The starting design is an antibody Fv that sits across the N-terminal helix of a nucleotidyltransferase family protein from Candidatus Uhrbacteria. CDR-H2 lies along the helix, while the light chain covers its beginning and the neighbouring strands.

Target sequence: MQKIDIVHIIEEDECMMKVLRAVYTLQLPDWWIGAGFIRNKIWDMLQGEGCVPPGDIDVVYFDPANLLEDQEKIYEHQLENIYPTGKWSVKNMARMHVVNGDDPYVSSLDAIAHWPETATAVAVTLDESEKVLFQTPHGADDLLQMIIRPTPVFKKKLEEFRRRTEKKNWKEKWSKVQIKG

Starting design: VH: DVQLQESGPSLVKPSQTLSLTCSVTGDSVTSDSWSWIRKFPGNRLEYMGYVIVIGITFYNPSLKSRISITRDTSKNQYYLDLNSVTTEDTATYYCANGDFGYWGQGTLVTVSA VL: DIVLTQSPATLSVTPGNSVSLSCRASQSIYQDLHWYQQKSHESPRLLIKYAETLESGIPSRFSGSGSGTDFTLSINSVETEDFGMYFCQQSFSLPLTFGGGTKLEIK

Predicted complex (target, then binder):
């Protein structure tokens, strides 16, 4: 399976496309949906699962002109009205470097590149033609091979990476997952 | 090591169906994505379509009503069917794996009355 | 569909000299751009994947660079076995598309 296959899988999935179209209507600057939205779908499919509703939906955007956390909550409320799931998370990456202990990010994809696992540091967005755009700052190989591996940033924070891996216990849900790190 | 080989007719009449087989050795046909690509006279390459590991297909919109890609896991093969061919379908046809790291040798198909 | 424009169409070079081949995309494709070599009567051969990553078994005189819309394949000190066709290909969006090619020929 290749990176482009993920684009095709998502464009053919009505559940995922409804989520992407909902976020698109907000017209957020530099918005992406990342992490488990993609990873969980691909890993469910690799283990023979059918159409499974998404779990938590992590929306990120980049707007240095409005850093108010209340604005993120307004967007979460708007999304819940469009597509009720109770699982929306909306974060402005222009403010999140303080919370994460990083230098300021230059874009949403830059922020995503700092996430804990390479298979988690993946993201999708939707263009005006309803084409899915898929990006993987550290490549898609670990996602496609079901490997949990720290990103370069988290290779410097291995205790935090290991505590997260233990808490998440991904191998319980996906028995084919391999932990490298 | 993965090897791909195309087989099928070298001459097809207009309006007929062009049918090609790709035989895969060294990997399972269900372990990767498998593509058909063709090269026209004049060196223009066209991606025709593929089947991904879970059986979903994609067909180039330029061919969508005429093309079918299928696979047979028992023979470890996948297939191209191109309906209603014209002389403009004269090309060298290649099978390839998902990242295009492995290609077949190519088979020239001429469409002529 | 994403259009890839390769230039020049033909490039004549004396062995030992270095060359650069251009590929321009009709929209940003980030780094989802790959390079292939095809010699007469052979199948295409993958050289560079994801703009900059050299495929295993490819000589180090080949290198790739670029992102967004502008991409370059460089061959340092061209050897006689390097003559042939070179194609770029994008994997950003379906359908996958190829450039029109650059013919590298002996001067």

All structures and binding effects here are computed predictions, so experiments might show something different. Binder residues carry H: or L: for the heavy or light chain, target residues have no prefix, and numbering is sequential along each chain.

At the start, H:S33 and H:Y50 hydrogen-bond to D5, and H:I56, H:T57 and H:F58 gather around the target histidine H8. L:L94 and L:L96 cover I4, and L:D32 forms a salt bridge with K3. Each variant is compared with the parent sequence, meaning the best design so far.

In the presence of H:I56→M, predicted binding appears enhanced. The isoleucine in CDR-H2 rests only against H8, whereas methionine also reaches I9 and E12. Its longer, unbranched side chain probably follows the helix surface more easily. The swap joins the parent sequence.

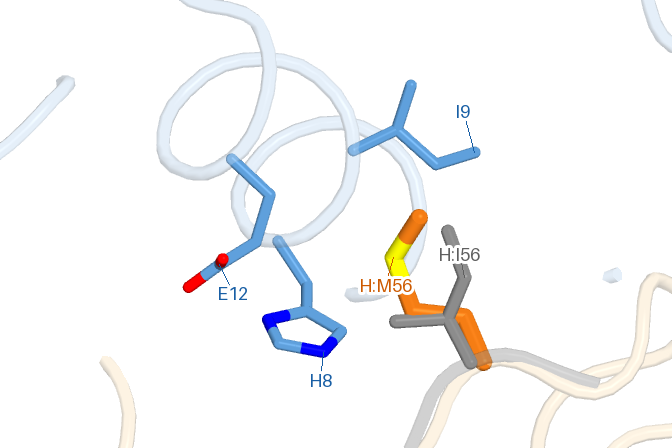
H:I56→M beside H8, I9 and E12, with the old side chain in gray, the new one in orange and target residues in blue. In every panel, a dashed line is a polar contact in that particular model; the text goes by what most predictions agree on, which may be fewer bonds.

If L:L94→F were made, binding would be expected to suffer badly. This CDR-L3 leucine fits against I4 and H8 while its backbone hydrogen-bonds to K131. With phenylalanine, the binder cannot be placed reliably, so there are no new contacts to inspect. The ring may be too bulky for the space, and leucine stays.

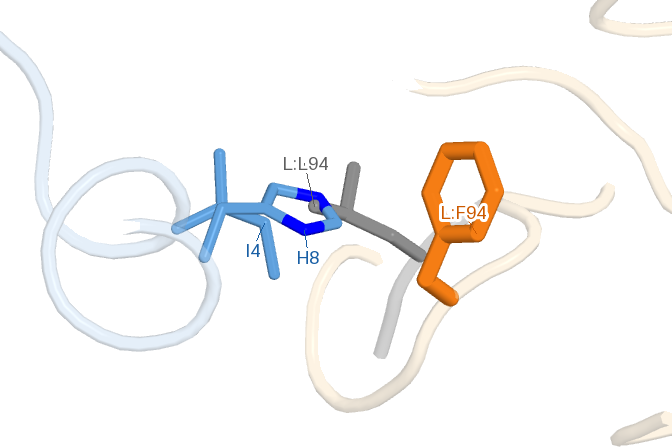
L:L94→F with target residues I4 and H8.

For the variant with H:Y50→F and H:I54→F, the predicted strength of binding grows greatly. H:F50 gives up the hydroxyl bond to D5 but lies against D5 and H8, and a hydrogen bond from H:D32 to Q2 also goes. Where H:I54 met only M45, H:F54 spreads over M1, I9, M45 and L46, a hydrophobic patch well suited to an aromatic ring. That is a plausible source of the gain, though this variant alone cannot separate the swaps. Both are carried forward.

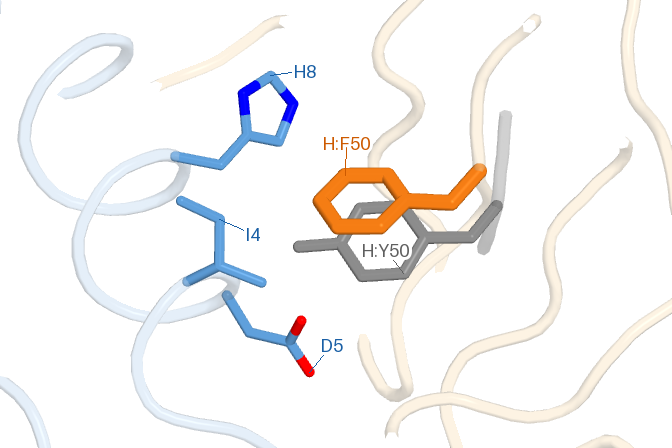
H:Y50→F with target residues I4, D5 and H8.

The complex with the H:S33→K variant is predicted to hold together far less tightly than that of the parent sequence. The small CDR-H1 serine hydrogen-bonds to D5, and the lysine variant yields no dependable structure. Although lysine could in principle pair with aspartate, it is probably too long for a gap that serine already spans. Serine is kept.

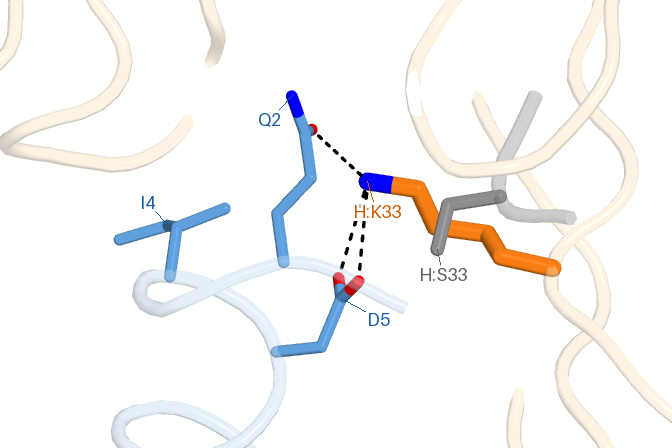
H:S33→K with target residues Q2, I4 and D5.

The variant with H:T57→S and L:Y30→N is expected to leave the binder less able to bind. H:S57 preserves the backbone hydrogen bond to H8. In CDR-L1, however, a tyrosine lying against W32, L109 and Q135 gives way to an asparagine that only hydrogen-bonds to Q135. The contacts of L:D32 with Q135, L:Y50 with K3 and H:F50 with D5 also disappear. Lost aromatic packing is a likely cause, although the swaps are not tested separately. Neither is kept.

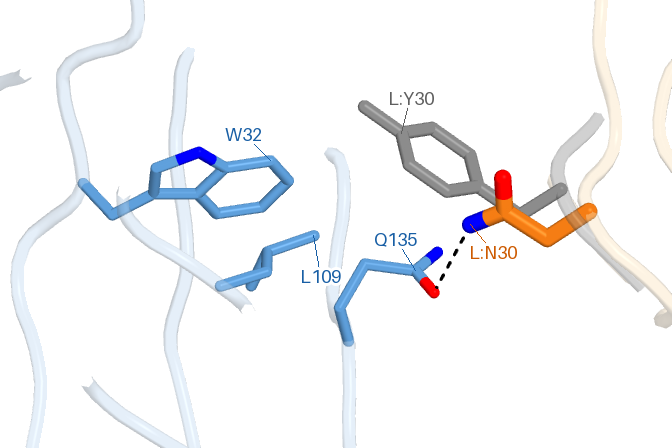
L:Y30→N with target residues W32, L109 and Q135.

In the presence of H:D32→V and L:D32→E, modelled binding appears sharply diminished. H:D32 only grazes M1 and Q2, whereas L:D32 pairs with K3 and hydrogen-bonds to Q135. Glutamate keeps the charge but may overreach those partners, and valine might disturb CDR-H1. No trustworthy structure emerges to distinguish these ideas, and both aspartates stay.

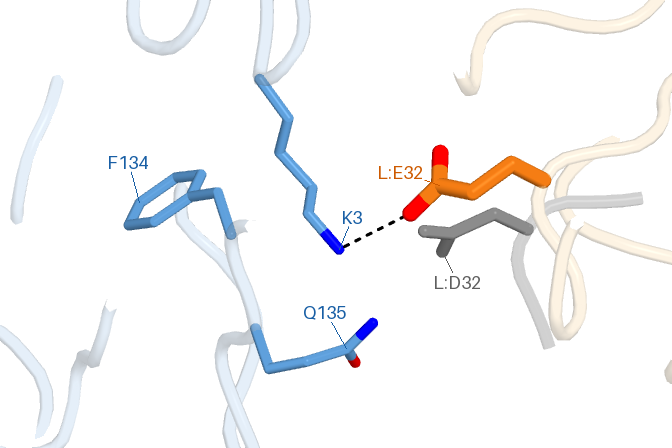
L:D32→E with target residues K3, F134 and Q135.

If H:T57→D were made, binding would probably be compromised, according to the prediction. The backbone hydrogen bond to H8 fades to a faint contact and the binder shifts. H:D32 and H:I52 gain contacts with M1, as does H:G98 with Q2, but H:F54 loses M1 and I9 and H:F50 loses D5. The new charge may unsettle how CDR-H2 sits on the helix. Threonine remains.

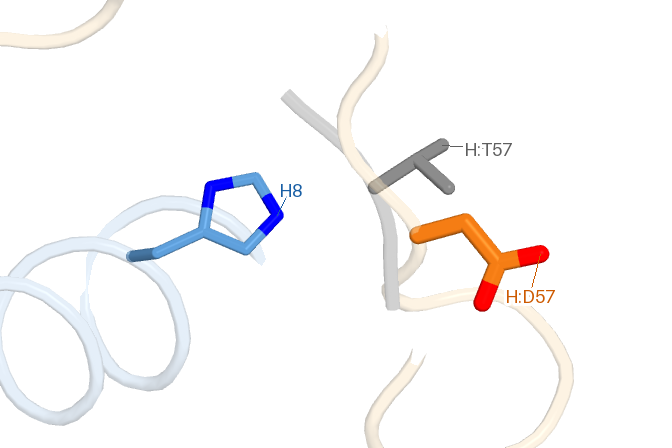
H:T57→D with target residue H8.

For the L:S93→D variant, the computed strength of binding shrinks. The CDR-L3 serine only brushes I4 and K131, while aspartate presses against K131 and forms a salt bridge. H:D32 and H:G98 also gain hydrogen bonds at the target's N-terminus. However, the bonds from the L:L94 backbone to K131 and from L:D32 to Q135 are lost, so the new charge pair may displace more than it adds. The swap is dropped.

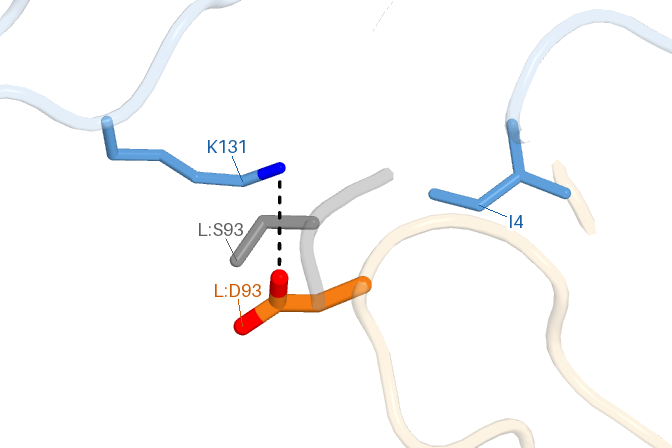
L:S93→D with target residues I4 and K131.

The variant with H:F50→L and L:P95→Y is modelled as binding much less tightly than the parent sequence. Beforehand, H:F50 lies against D5 and H8, and L:P95 hardly reaches K131. Afterwards, the binder's placement is too uncertain to interpret. Leucine may cover the helix poorly, or losing proline may reshape CDR-L3, but neither swap can be singled out. Both are discarded.

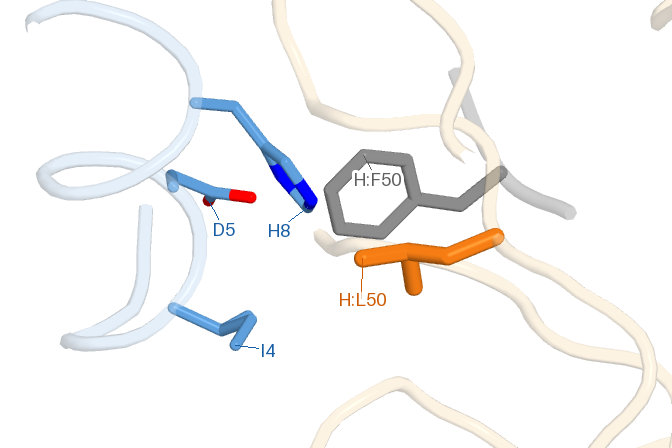
H:F50→L with target residues I4, D5 and H8.

The H:F58→L variant is predicted to leave the binder far less able to bind. Leucine still contacts H8, as phenylalanine does. Elsewhere H:F50 loses D5, while H:D32 gains a hydrogen bond to Q2 and L:L94 reaches V7. These changes do not explain so large a drop, though a flat ring may suit the histidine better than a branched aliphatic group. Phenylalanine is retained.

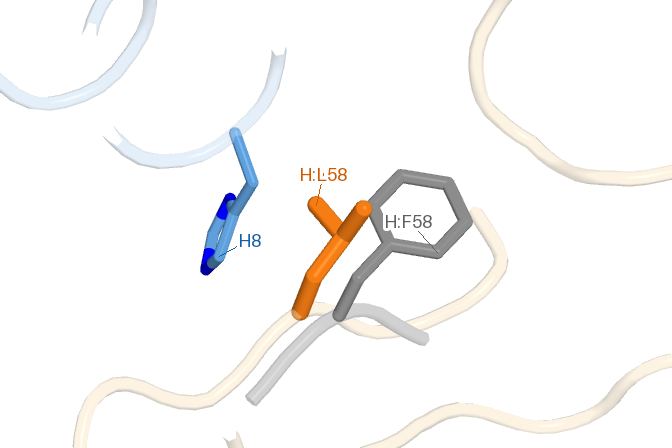
H:F58→L with target residue H8.

In the presence of H:D99→G, predicted binding appears essentially unaffected. Either residue at this CDR-H3 position only skims Q2, suggesting that the acidic side chain contributes little. H:F50 loses its contact with D5 here too, so that loss alone is unlikely to explain the earlier declines. The parent sequence is unchanged.

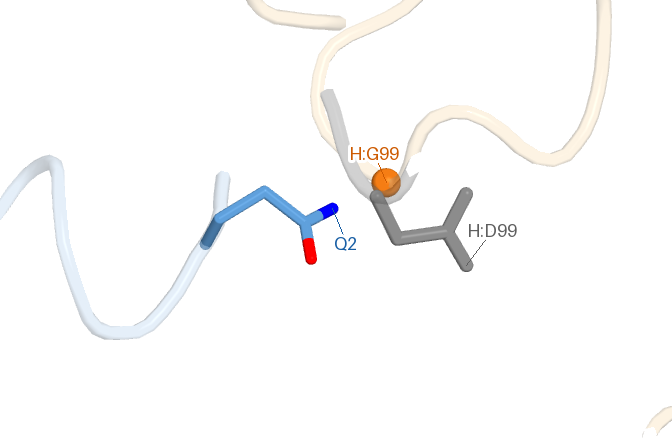
H:D99→G with target residue Q2.

If L:F92→V were made, binding would be expected to improve. The CDR-L3 phenylalanine rests on L133, whereas valine makes only glancing contact with I4, V7, V132, L133 and Q135. The contacts offer no clear reason for the gain, but a compact side chain may fit more comfortably where helix and strand meet. Valine enters the parent sequence.

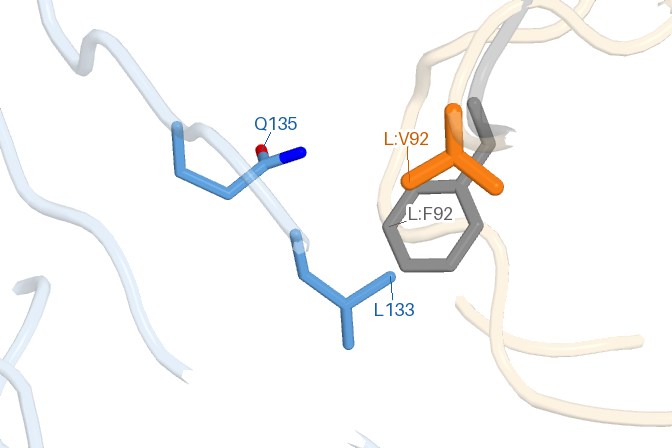
L:F92→V with target residues L133 and Q135.

For the H:F50→Y variant, the predicted strength of binding persists at about the same level. The restored tyrosine regains its hydrogen bond to D5 and lies against I4 and D5 instead of D5 and H8. H:I52 picks up H8, and H:D32 bonds to Q2. Since either ring serves, the earlier large gain probably comes from H:I54→F. The parent sequence keeps H:F50.

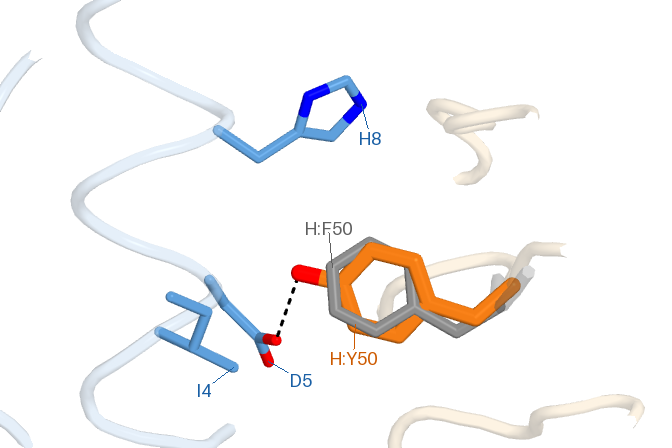
H:F50→Y with target residues I4, D5 and H8.

The complex with the H:D32→N variant is computed to be about as tight as that of the parent sequence. Aspartate and asparagine both sit at the fringe of M1 and Q2, so the negative charge seems dispensable at this edge of the interface. The swap is not adopted.

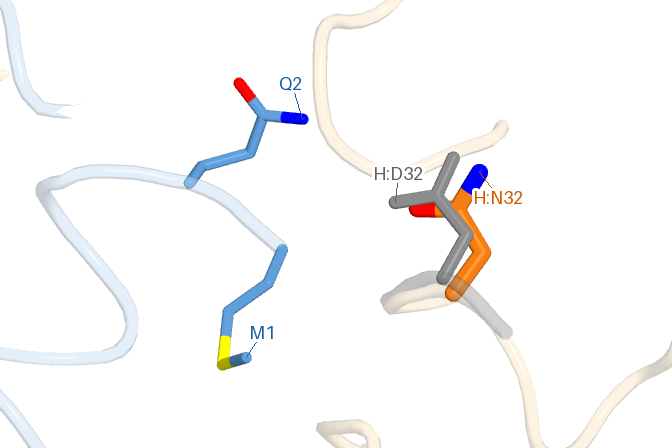
H:D32→N with target residues M1 and Q2.

The best design overall carries H:Y50→F, H:I54→F, H:I56→M and L:F92→V. It is predicted to bind far better than the starting design, and its interface is modelled with confidence.

Final design: VH: DVQLQESGPSLVKPSQTLSLTCSVTGDSVTSDSWSWIRKFPGNRLEYMGFVIVFGMTFYNPSLKSRISITRDTSKNQYYLDLNSVTTEDTATYYCANGDFGYWGQGTLVTVSA VL: DIVLTQSPATLSVTPGNSVSLSCRASQSIYQDLHWYQQKSHESPRLLIKYAETLESGIPSRFSGSGSGTDFTLSINSVETEDFGMYFCQQSVSLPLTFGGGTKLEIK

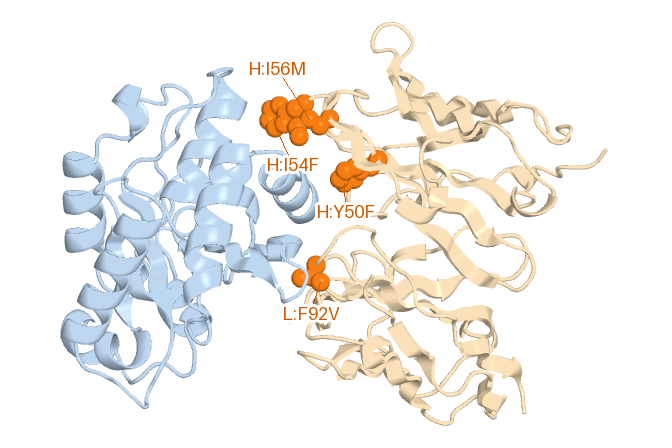
The whole final complex, with the target in pale blue, the binder in pale orange and side chains that differ from the start as orange spheres.

Against this target, the predictions favor a broad hydrophobic CDR-H2 surface along the N-terminal helix. That means phenylalanine at H:54 for the patch of M1, I9, M45 and L46, flexible methionine at H:56, phenylalanine at H:58 against H8, and either phenylalanine or tyrosine at H:50. Small, polar H:S33 suits D5, and H:T57 maintains the backbone bond to H8.

On the light chain, they favor leucine at L:94 against I4 and H8, and compact valine at L:92. The ring of L:Y30 and the salt bridge from L:D32 to K3 also look worth preserving, though that evidence comes from paired swaps. The charges at H:32 and H:99 appear to matter little. The predictions argue against lysine at H:33, a bulky ring at L:94, leucine at H:58, and aspartate at H:57 or L:93, even where an opposite charge on the target is within reach.